Designing a nanobody against a Campylobacterales cytochrome c domain protein

The target is a cytochrome c domain-containing protein from Campylobacterales, or possibly one domain of it.

Target sequence: MRTFYATVALTLLTASSMLNAATYKGQKIYIETCKECHGGGQALAASKKQRIWAKMMDNQGEKLAQIHLNSKKADASWPYFNSKTYTKNAKHLEDFLVEYAADSGNVPACN

Starting nanobody: QVQLVESGGGLVQAGGSLRLSCAASGFTSSDAIFRWYRQAPGKEREWVAAIGWNRDLIYYADSVKGRFTISRDNAKNTVYLQMNSLKPEDTAVYYCNVEWVDESLRRYDYWGQGTQVTVSA

Computed backbone of the complex, before any changes:
Amino acid sequence: MRTFYATVALTLLTASSMLNAATYKGQKIYIETCKECHGGGQALAASKKQRIWAKMMDNQGEKLAQIHLNSKKADASWPYFNSKTYTKNAKHLEDFLVEYAADSGNVPACN
Amino acid sequence: QVQLVESGGGLVQAGGSLRLSCAASGFTSSDAIFRWYRQAPGKEREWVAAIGWNRDLIYYADSVKGRFTISRDNAKNTVYLQMNSLKPEDTAVYYCNVEWVDESLRRYDYWGQGTQVTVSA
Repeated sequence: MRTFYATVALTLLTASSMLNAATYKGQKIYIETCKECHGGGQALAASKKQRIWAKMMDNQGEKLAQIHLNSKKADASWPYFNSKTYTKNAKHLEDFLVEYAADSGNVPACN
Repeated sequence: QVQLVESGGGLVQAGGSLRLSCAASGFTSSDAIFRWYRQAPGKEREWVAAIGWNRDLIYYADSVKGRFTISRDNAKNTVYLQMNSLKPEDTAVYYCNVEWVDESLRRYDYWGQGTQVTVSA
């Protein structure tokens, strides 16, 4: 009688060090659009509580966009915050910021 | 091919008015931000005004607020700069710029060739 061992040891590498699907896209957006000015995204997210990020990102990220669009110092960011790409993806950015917020219980990585 | 063509410059006396146009082609402008810059002889290029499509984005440099008005006609893919109460210090080559970001976060940035504005005392 040949018994197949359950080679369900398939899985050890699939869960390690990977962001969950809800936040990986938001972190990628942060790295590509925000990191140059703000540095490490998890550290920035940890600067505010979850409720503050959620409120800032309400209504397709309206407040975050207004802060940048009303600042001449941030004029390099204006094409992004003016774009449909920003409003379409604002929820992904919010998920990342909330996941690593000050009261989230997550410890920020070195970036 | 993306092209920006400025027009409407010229010589005008102080206190006068000019209307600059920037005709864009080779893309739709609905998701782009347009800016006017100017560069006087021997000086660095400076920002003058900006207009976007989202969130009523219209901004001016302090030196032109109340005198200049930026507007756009999306059907003609054209941006305007109405310049009133012109001063000699407004003398410069005026440049149109357009920027946008696509779904892949790639940045596009194009400039026109400029139009000369000269304001005599």

The site is mostly helical, taking in target I29, E32, T33, L69 and much of the stretch from D75 to K88, with K72 and S83 in loops. Numbering runs sequentially along each chain, without an antibody scheme. All structures and binding effects here are computed, and none is measured. Each trial mutates the running best nanobody, initially the starting one.

Trial 1. How does D31I compare with the running best? Prediction: It probably underperforms by a wide margin. In CDR1, D31 rests against target S83 and K84 and hydrogen-bonds to the K84 backbone. Isoleucine's side chain cannot form hydrogen bonds, which may explain the loss, though the variant has no reliable placement to inspect.

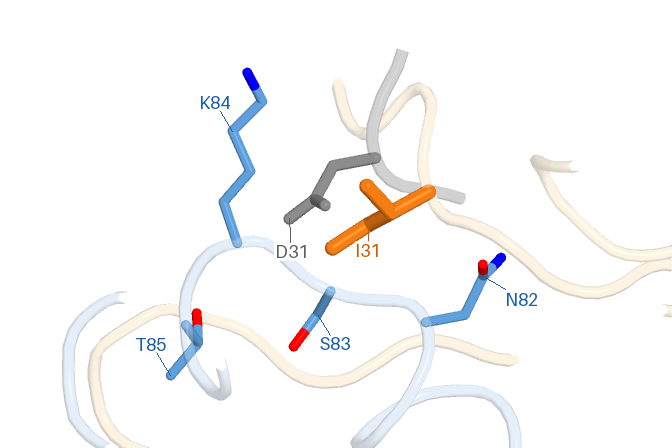
D31I near target N82, S83, K84 and T85, with the old side chain gray, the new one orange and target residues blue. The close-ups each come from a single predicted structure, whose polar contacts are dashed; the text goes by what most predictions agree on, which may be fewer bonds.

Trial 2. What does R35W/G52S/E103D do to target engagement? Prediction: Probably weaker engagement. R35 in CDR1 gives up its hydrogen bond to the target's D75 backbone, while G52 in CDR2 and E103 in CDR3 originally only graze target N82 and T85, respectively. The new binding mode is uncertain, and no one mutation can be blamed.

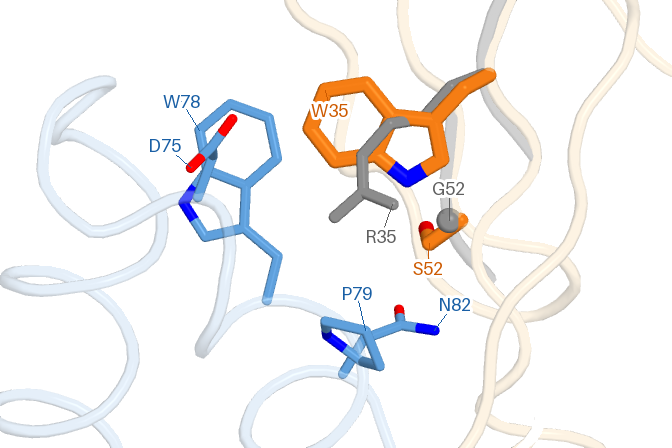
R35W and G52S, overlaid on the earlier pose, near target D75, W78, P79 and N82.

Trial 3. Is I58T/E103D/Y108L a help, a hindrance or neither? Prediction: A large hindrance. Neither I58 in CDR2 nor Y108 in CDR3 consistently touches the target, and E103 only brushes target T85. The variant cannot be placed reliably, and such sparse contacts do not explain why.

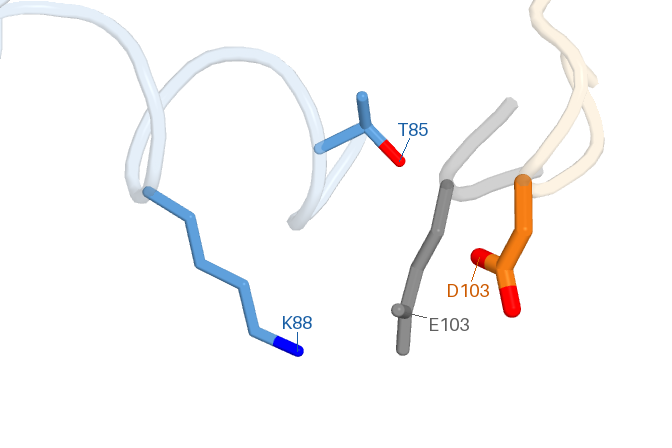
E103D near target T85 and K88.

Trial 4. How does R35W/E103D measure up to the running best? Prediction: It probably falls far short. A bulky ring replaces the arginine that bonds to target D75, and the acid near target T85 shortens. No dependable complex emerges. This is trial 2 without G52S, hinting that serine softens the loss.

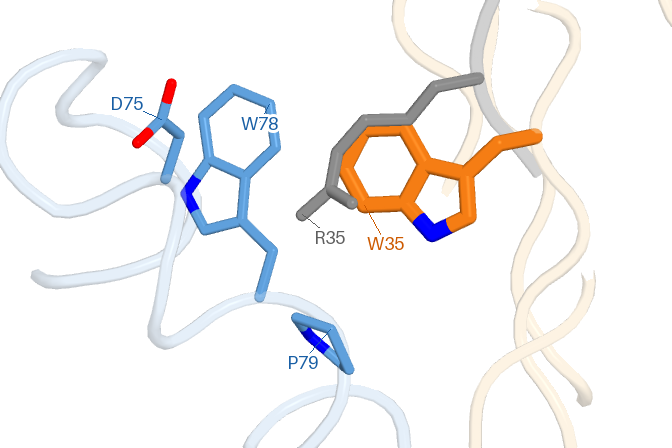
R35W near target D75, W78 and P79.

Trial 5. What follows for engagement from R35W/I58T/Y108L? Prediction: Probably much weaker engagement. Only R35 has a steady target contact to lose, its bond to D75. With the pose unresolved, that loss cannot be separated from indirect effects of the other two mutations.

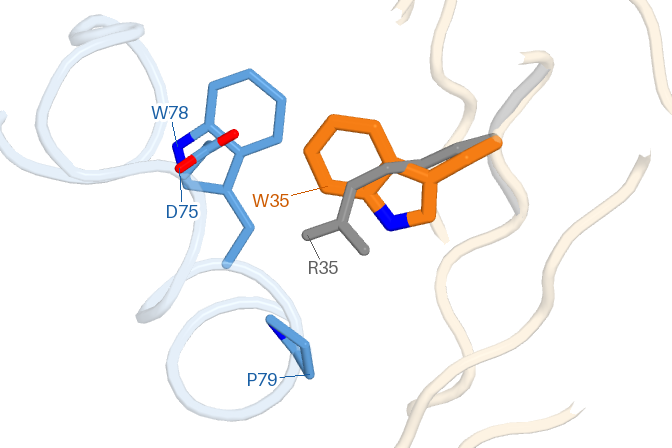
R35W, overlaid on the earlier pose, near target D75, W78 and P79.

Trial 6. What is the verdict on D102Y/L105Y? Prediction: A major hindrance. In CDR3, the D102 backbone hydrogen-bonds to target T85, and L105 nestles against target E32, T33 and Y80. Two large rings might crowd this loop, but the variant's placement is too uncertain to tell.

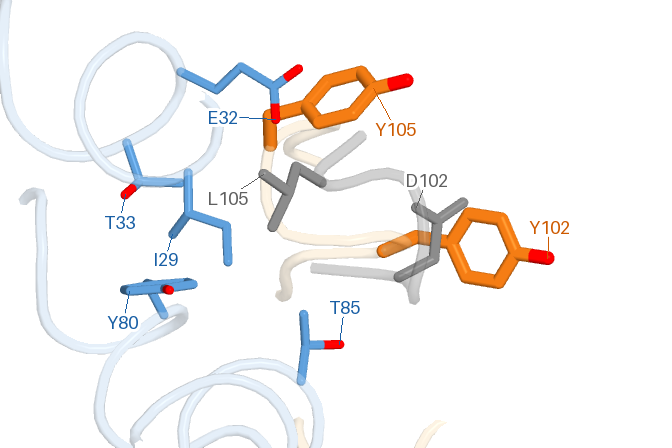
L105Y and D102Y near target I29, E32, T33, Y80 and T85.

Trial 7. How does Y59F/W100D fare against the running best? Prediction: It probably does far worse. Y59 in CDR2 lies against target L69, N70 and W78, hydrogen-bonding to N70 and the L69 backbone. Phenylalanine lacks its hydroxyl, while aspartate puts a charge where W100 in CDR3 skims target P79. Either could matter, and no trustworthy pose distinguishes them.

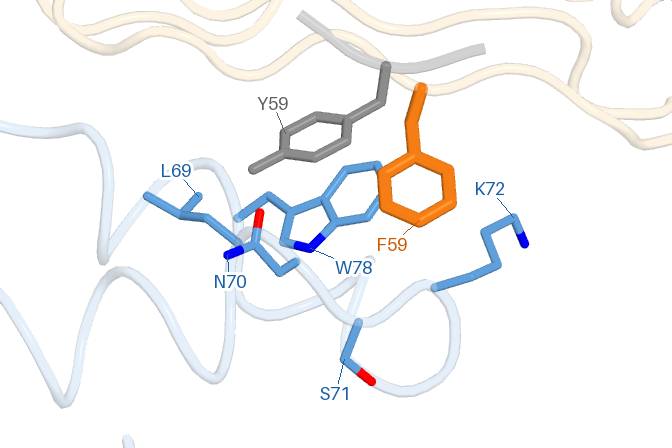
Y59F near target L69, N70, K72 and W78.

Trial 8. How does engagement respond to A32Y/V101A? Prediction: It probably weakens sharply. A32 in CDR1 hardly reaches target N82, whereas V101 in CDR3 leans on target P79. Adding bulk at the first and trimming nonpolar surface from the second could each spoil the fit, but the new arrangement is undetermined.

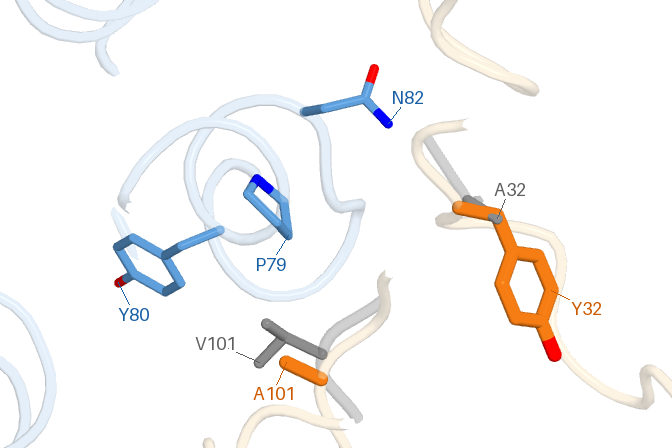
V101A and A32Y, overlaid on the earlier pose, near target P79, Y80 and N82.

Trial 9. Does G52S/E103D/D109K help, hinder or do neither? Prediction: It helps, and becomes the running best. The shorter D103 hydrogen-bonds to target T85 through both backbone and side chain. S52 still only grazes target N82, and K109 in CDR3 makes no lasting contact. Binder R55 gains a hydrogen bond to N82 as binder N54 lets go of it, and the binder's Y60 backbone bonds to target K72. The T85 bonds plausibly contribute, but E103D also appears in losing variants and cannot take sole credit.

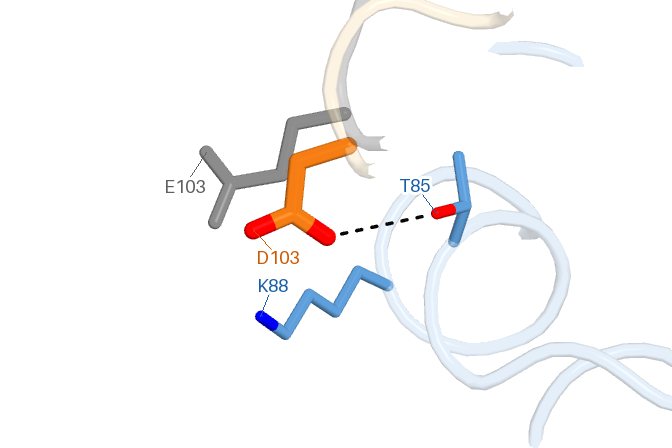
E103D near target T85 and K88.

Trial 10. Where does R35N/S52D stand against the running best? Prediction: Probably far below it. Asparagine may be too short to reach the target's D75 backbone as R35 does, and aspartate brings a charge close to target N82. Without a credible pose, both explanations remain guesses.

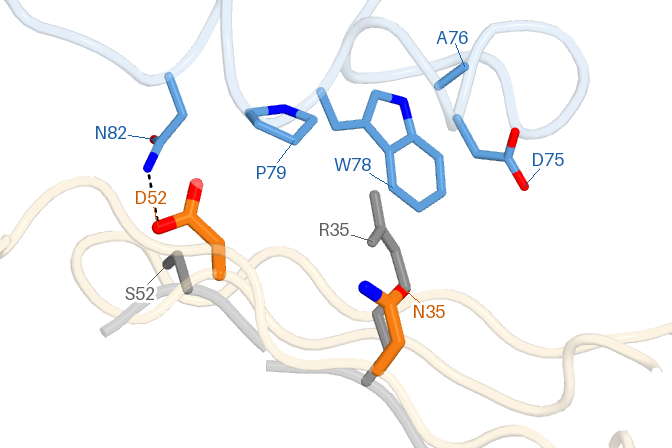
R35N and S52D near target D75, W78, P79 and N82.

Trial 11. What is the consequence of Y108L for engagement? Prediction: Probably stronger engagement, and the mutation is carried forward. Neither tyrosine nor leucine here holds a target contact, but the binder's framework W47 now touches and hydrogen-bonds to target D75. The benefit therefore seems indirect, perhaps a change in how the nanobody sits. Its presence in trials 3 and 5 shows how a losing combination can include a mutation that helps in another setting.

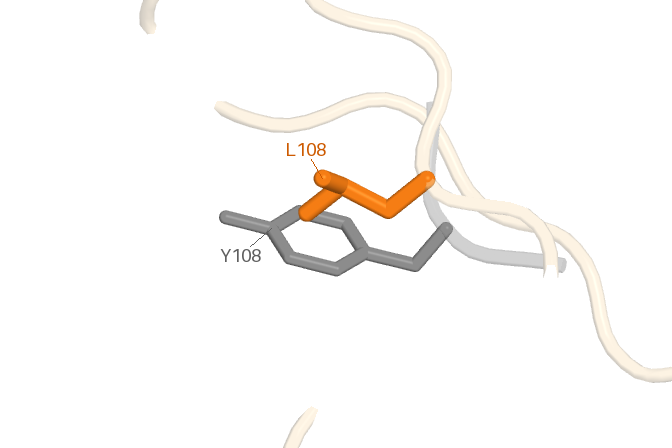
Y108L, with no target residue close enough to draw.

Trial 12. Is L57S a help, a hindrance or neither? Prediction: A hindrance. L57 in CDR2 makes a leucine-to-leucine contact with target L69, which small, polar serine does not keep. Binder W47 also loses target D75. The patch around L69 seems to prefer a nonpolar partner.

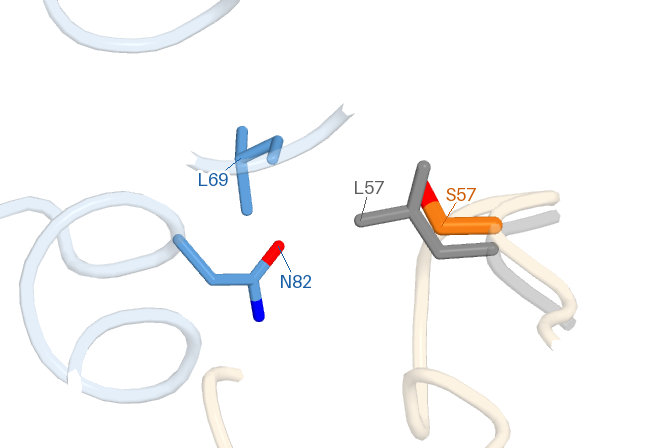
L57S near target L69 and N82.

Trial 13. How does D31E compare with the running best? Prediction: It probably underperforms. Glutamate keeps aspartate's contacts with target N82, S83 and the K84 backbone, and also rests against K84. Binder W47, however, loses target D75. The local contacts do not explain the decline, though the longer side chain may shift the binder.

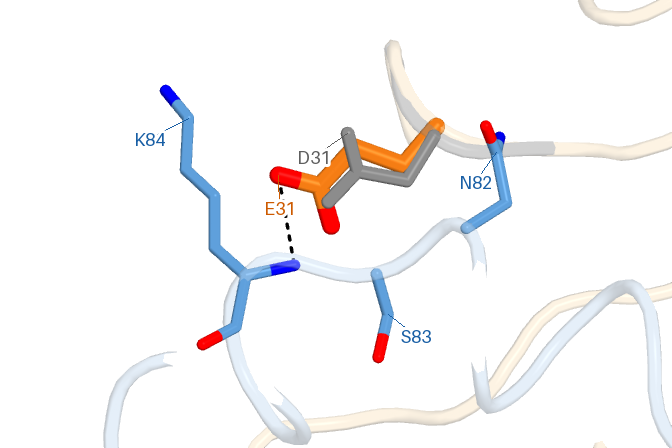
D31E near target N82, S83 and K84.

Trial 14. What does I33F do to engagement? Prediction: Probably no real change, so I33 stays. In CDR1, isoleucine touches target P79 and N82, and phenylalanine reaches W78 too. Binder A50 loses W78, while binder V101 trades its contact with P79 for a backbone hydrogen bond to target T85. Gains and losses appear to cancel.

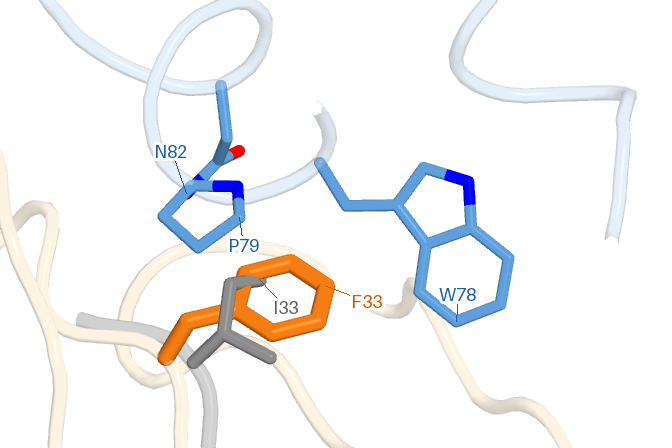
I33F near target W78, P79 and N82.

Trial 15. What is the verdict on A50W/S52K/Y59W? Prediction: A large hindrance. All three CDR2 side chains grow: A50 sits against target W78, S52 near N82, and Y59 against L69 and W78. Crowding is plausible, particularly where tryptophan replaces alanine, but no convincing complex is available to show it.

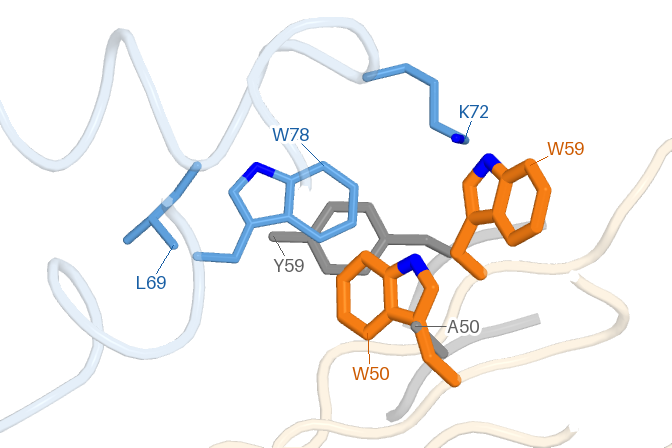
Y59W and A50W near target L69, K72 and W78.

Trial 16. How does D31L fare against the running best? Prediction: It probably does far worse. Leucine keeps the backbone bond to target N82 and touches S83 and K84, but drops the hydrogen bond to the K84 backbone. Binder W47 loses target D75, although binder L105 gains target Y80 and T85. Together with D31I and D31E, this suggests that position 31 needs a short polar side chain.

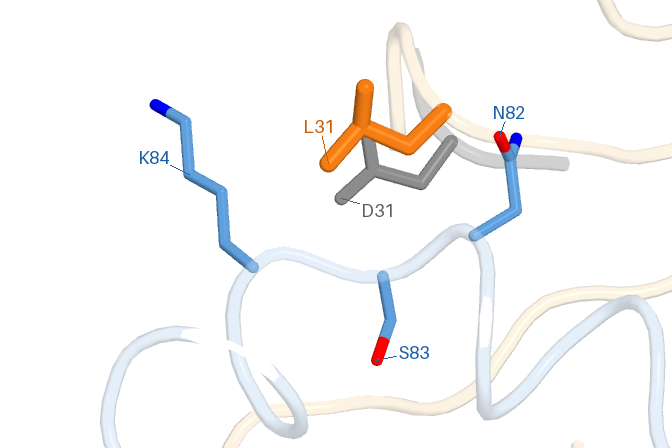
D31L near target N82, S83 and K84.

Trial 17. What follows for engagement from R35W/Y59W? Prediction: Probably stronger engagement, making this the running best. W35 exchanges arginine's hydrogen bond for broad contact with target D75, W78 and P79, and aromatic rings generally pair well with tryptophan and proline. W59 preserves tyrosine's contacts with target L69 and W78, including the bond to the L69 backbone. Binder I33 gains W78 as binder A50 loses it. Both mutations appear in earlier losing combinations, so the benefit may depend on their pairing or on the mutations already kept.

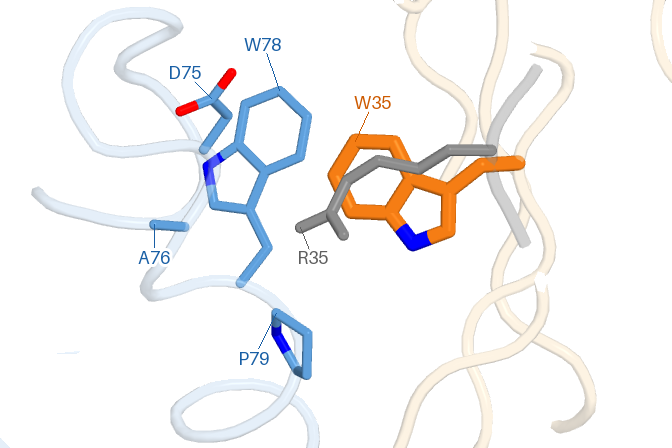
R35W near target D75, A76, W78 and P79.

Trial 18. With W35 and W59 in place, does I33F help, hinder or do neither? Prediction: It hinders. Phenylalanine touches target W78, P79 and N82, just as isoleucine now does. Meanwhile binder R55 loses its bond to the N82 backbone, L57 leaves target L69, and D103 loses a bond to target T85. A ring tolerated in trial 14 may be too bulky beside W35.

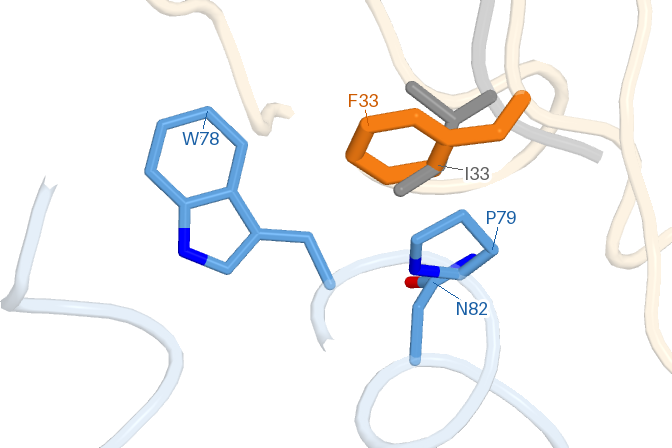
I33F near target W78, P79 and N82.

The overall best comes from trial 17 and carries R35W/G52S/Y59W/E103D/Y108L/D109K. It is predicted to bind far better than the starting nanobody, with a confidently modelled interface.

Final sequence: QVQLVESGGGLVQAGGSLRLSCAASGFTSSDAIFWWYRQAPGKEREWVAAISWNRDLIWYADSVKGRFTISRDNAKNTVYLQMNSLKPEDTAVYYCNVEWVDDSLRRLKYWGQGTQVTVSA

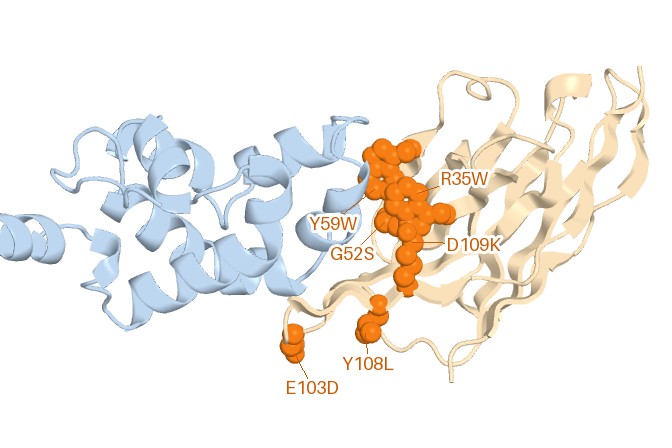
The final complex, with the target pale blue, the binder pale orange and side chains that differ from the start as orange spheres.

What does this target want from a binder? The predictions favor nonpolar cover for its W78 and P79, supplied by binder I33, W35, W47 and V101. Target L69 suits a leucine at binder 57 and, at 59, a ring that can donate a hydrogen bond. Binder L105 covers target I29, E32 and T33.

Around that core, the favored design places polar partners: D31 at the target's K84 backbone, R55 at N82, and D103 at T85. D103 and framework D62 also form salt bridges with target K88 and K72, respectively, while W47 hydrogen-bonds to target D75.

The predictions argue against hydrophobic or longer side chains at binder 31, serine at 57, and phenylalanine at 33 once the two new tryptophans are present. They also favor leucine over tyrosine at 108, outside the contact surface, and judging each mutation in the company of those already made.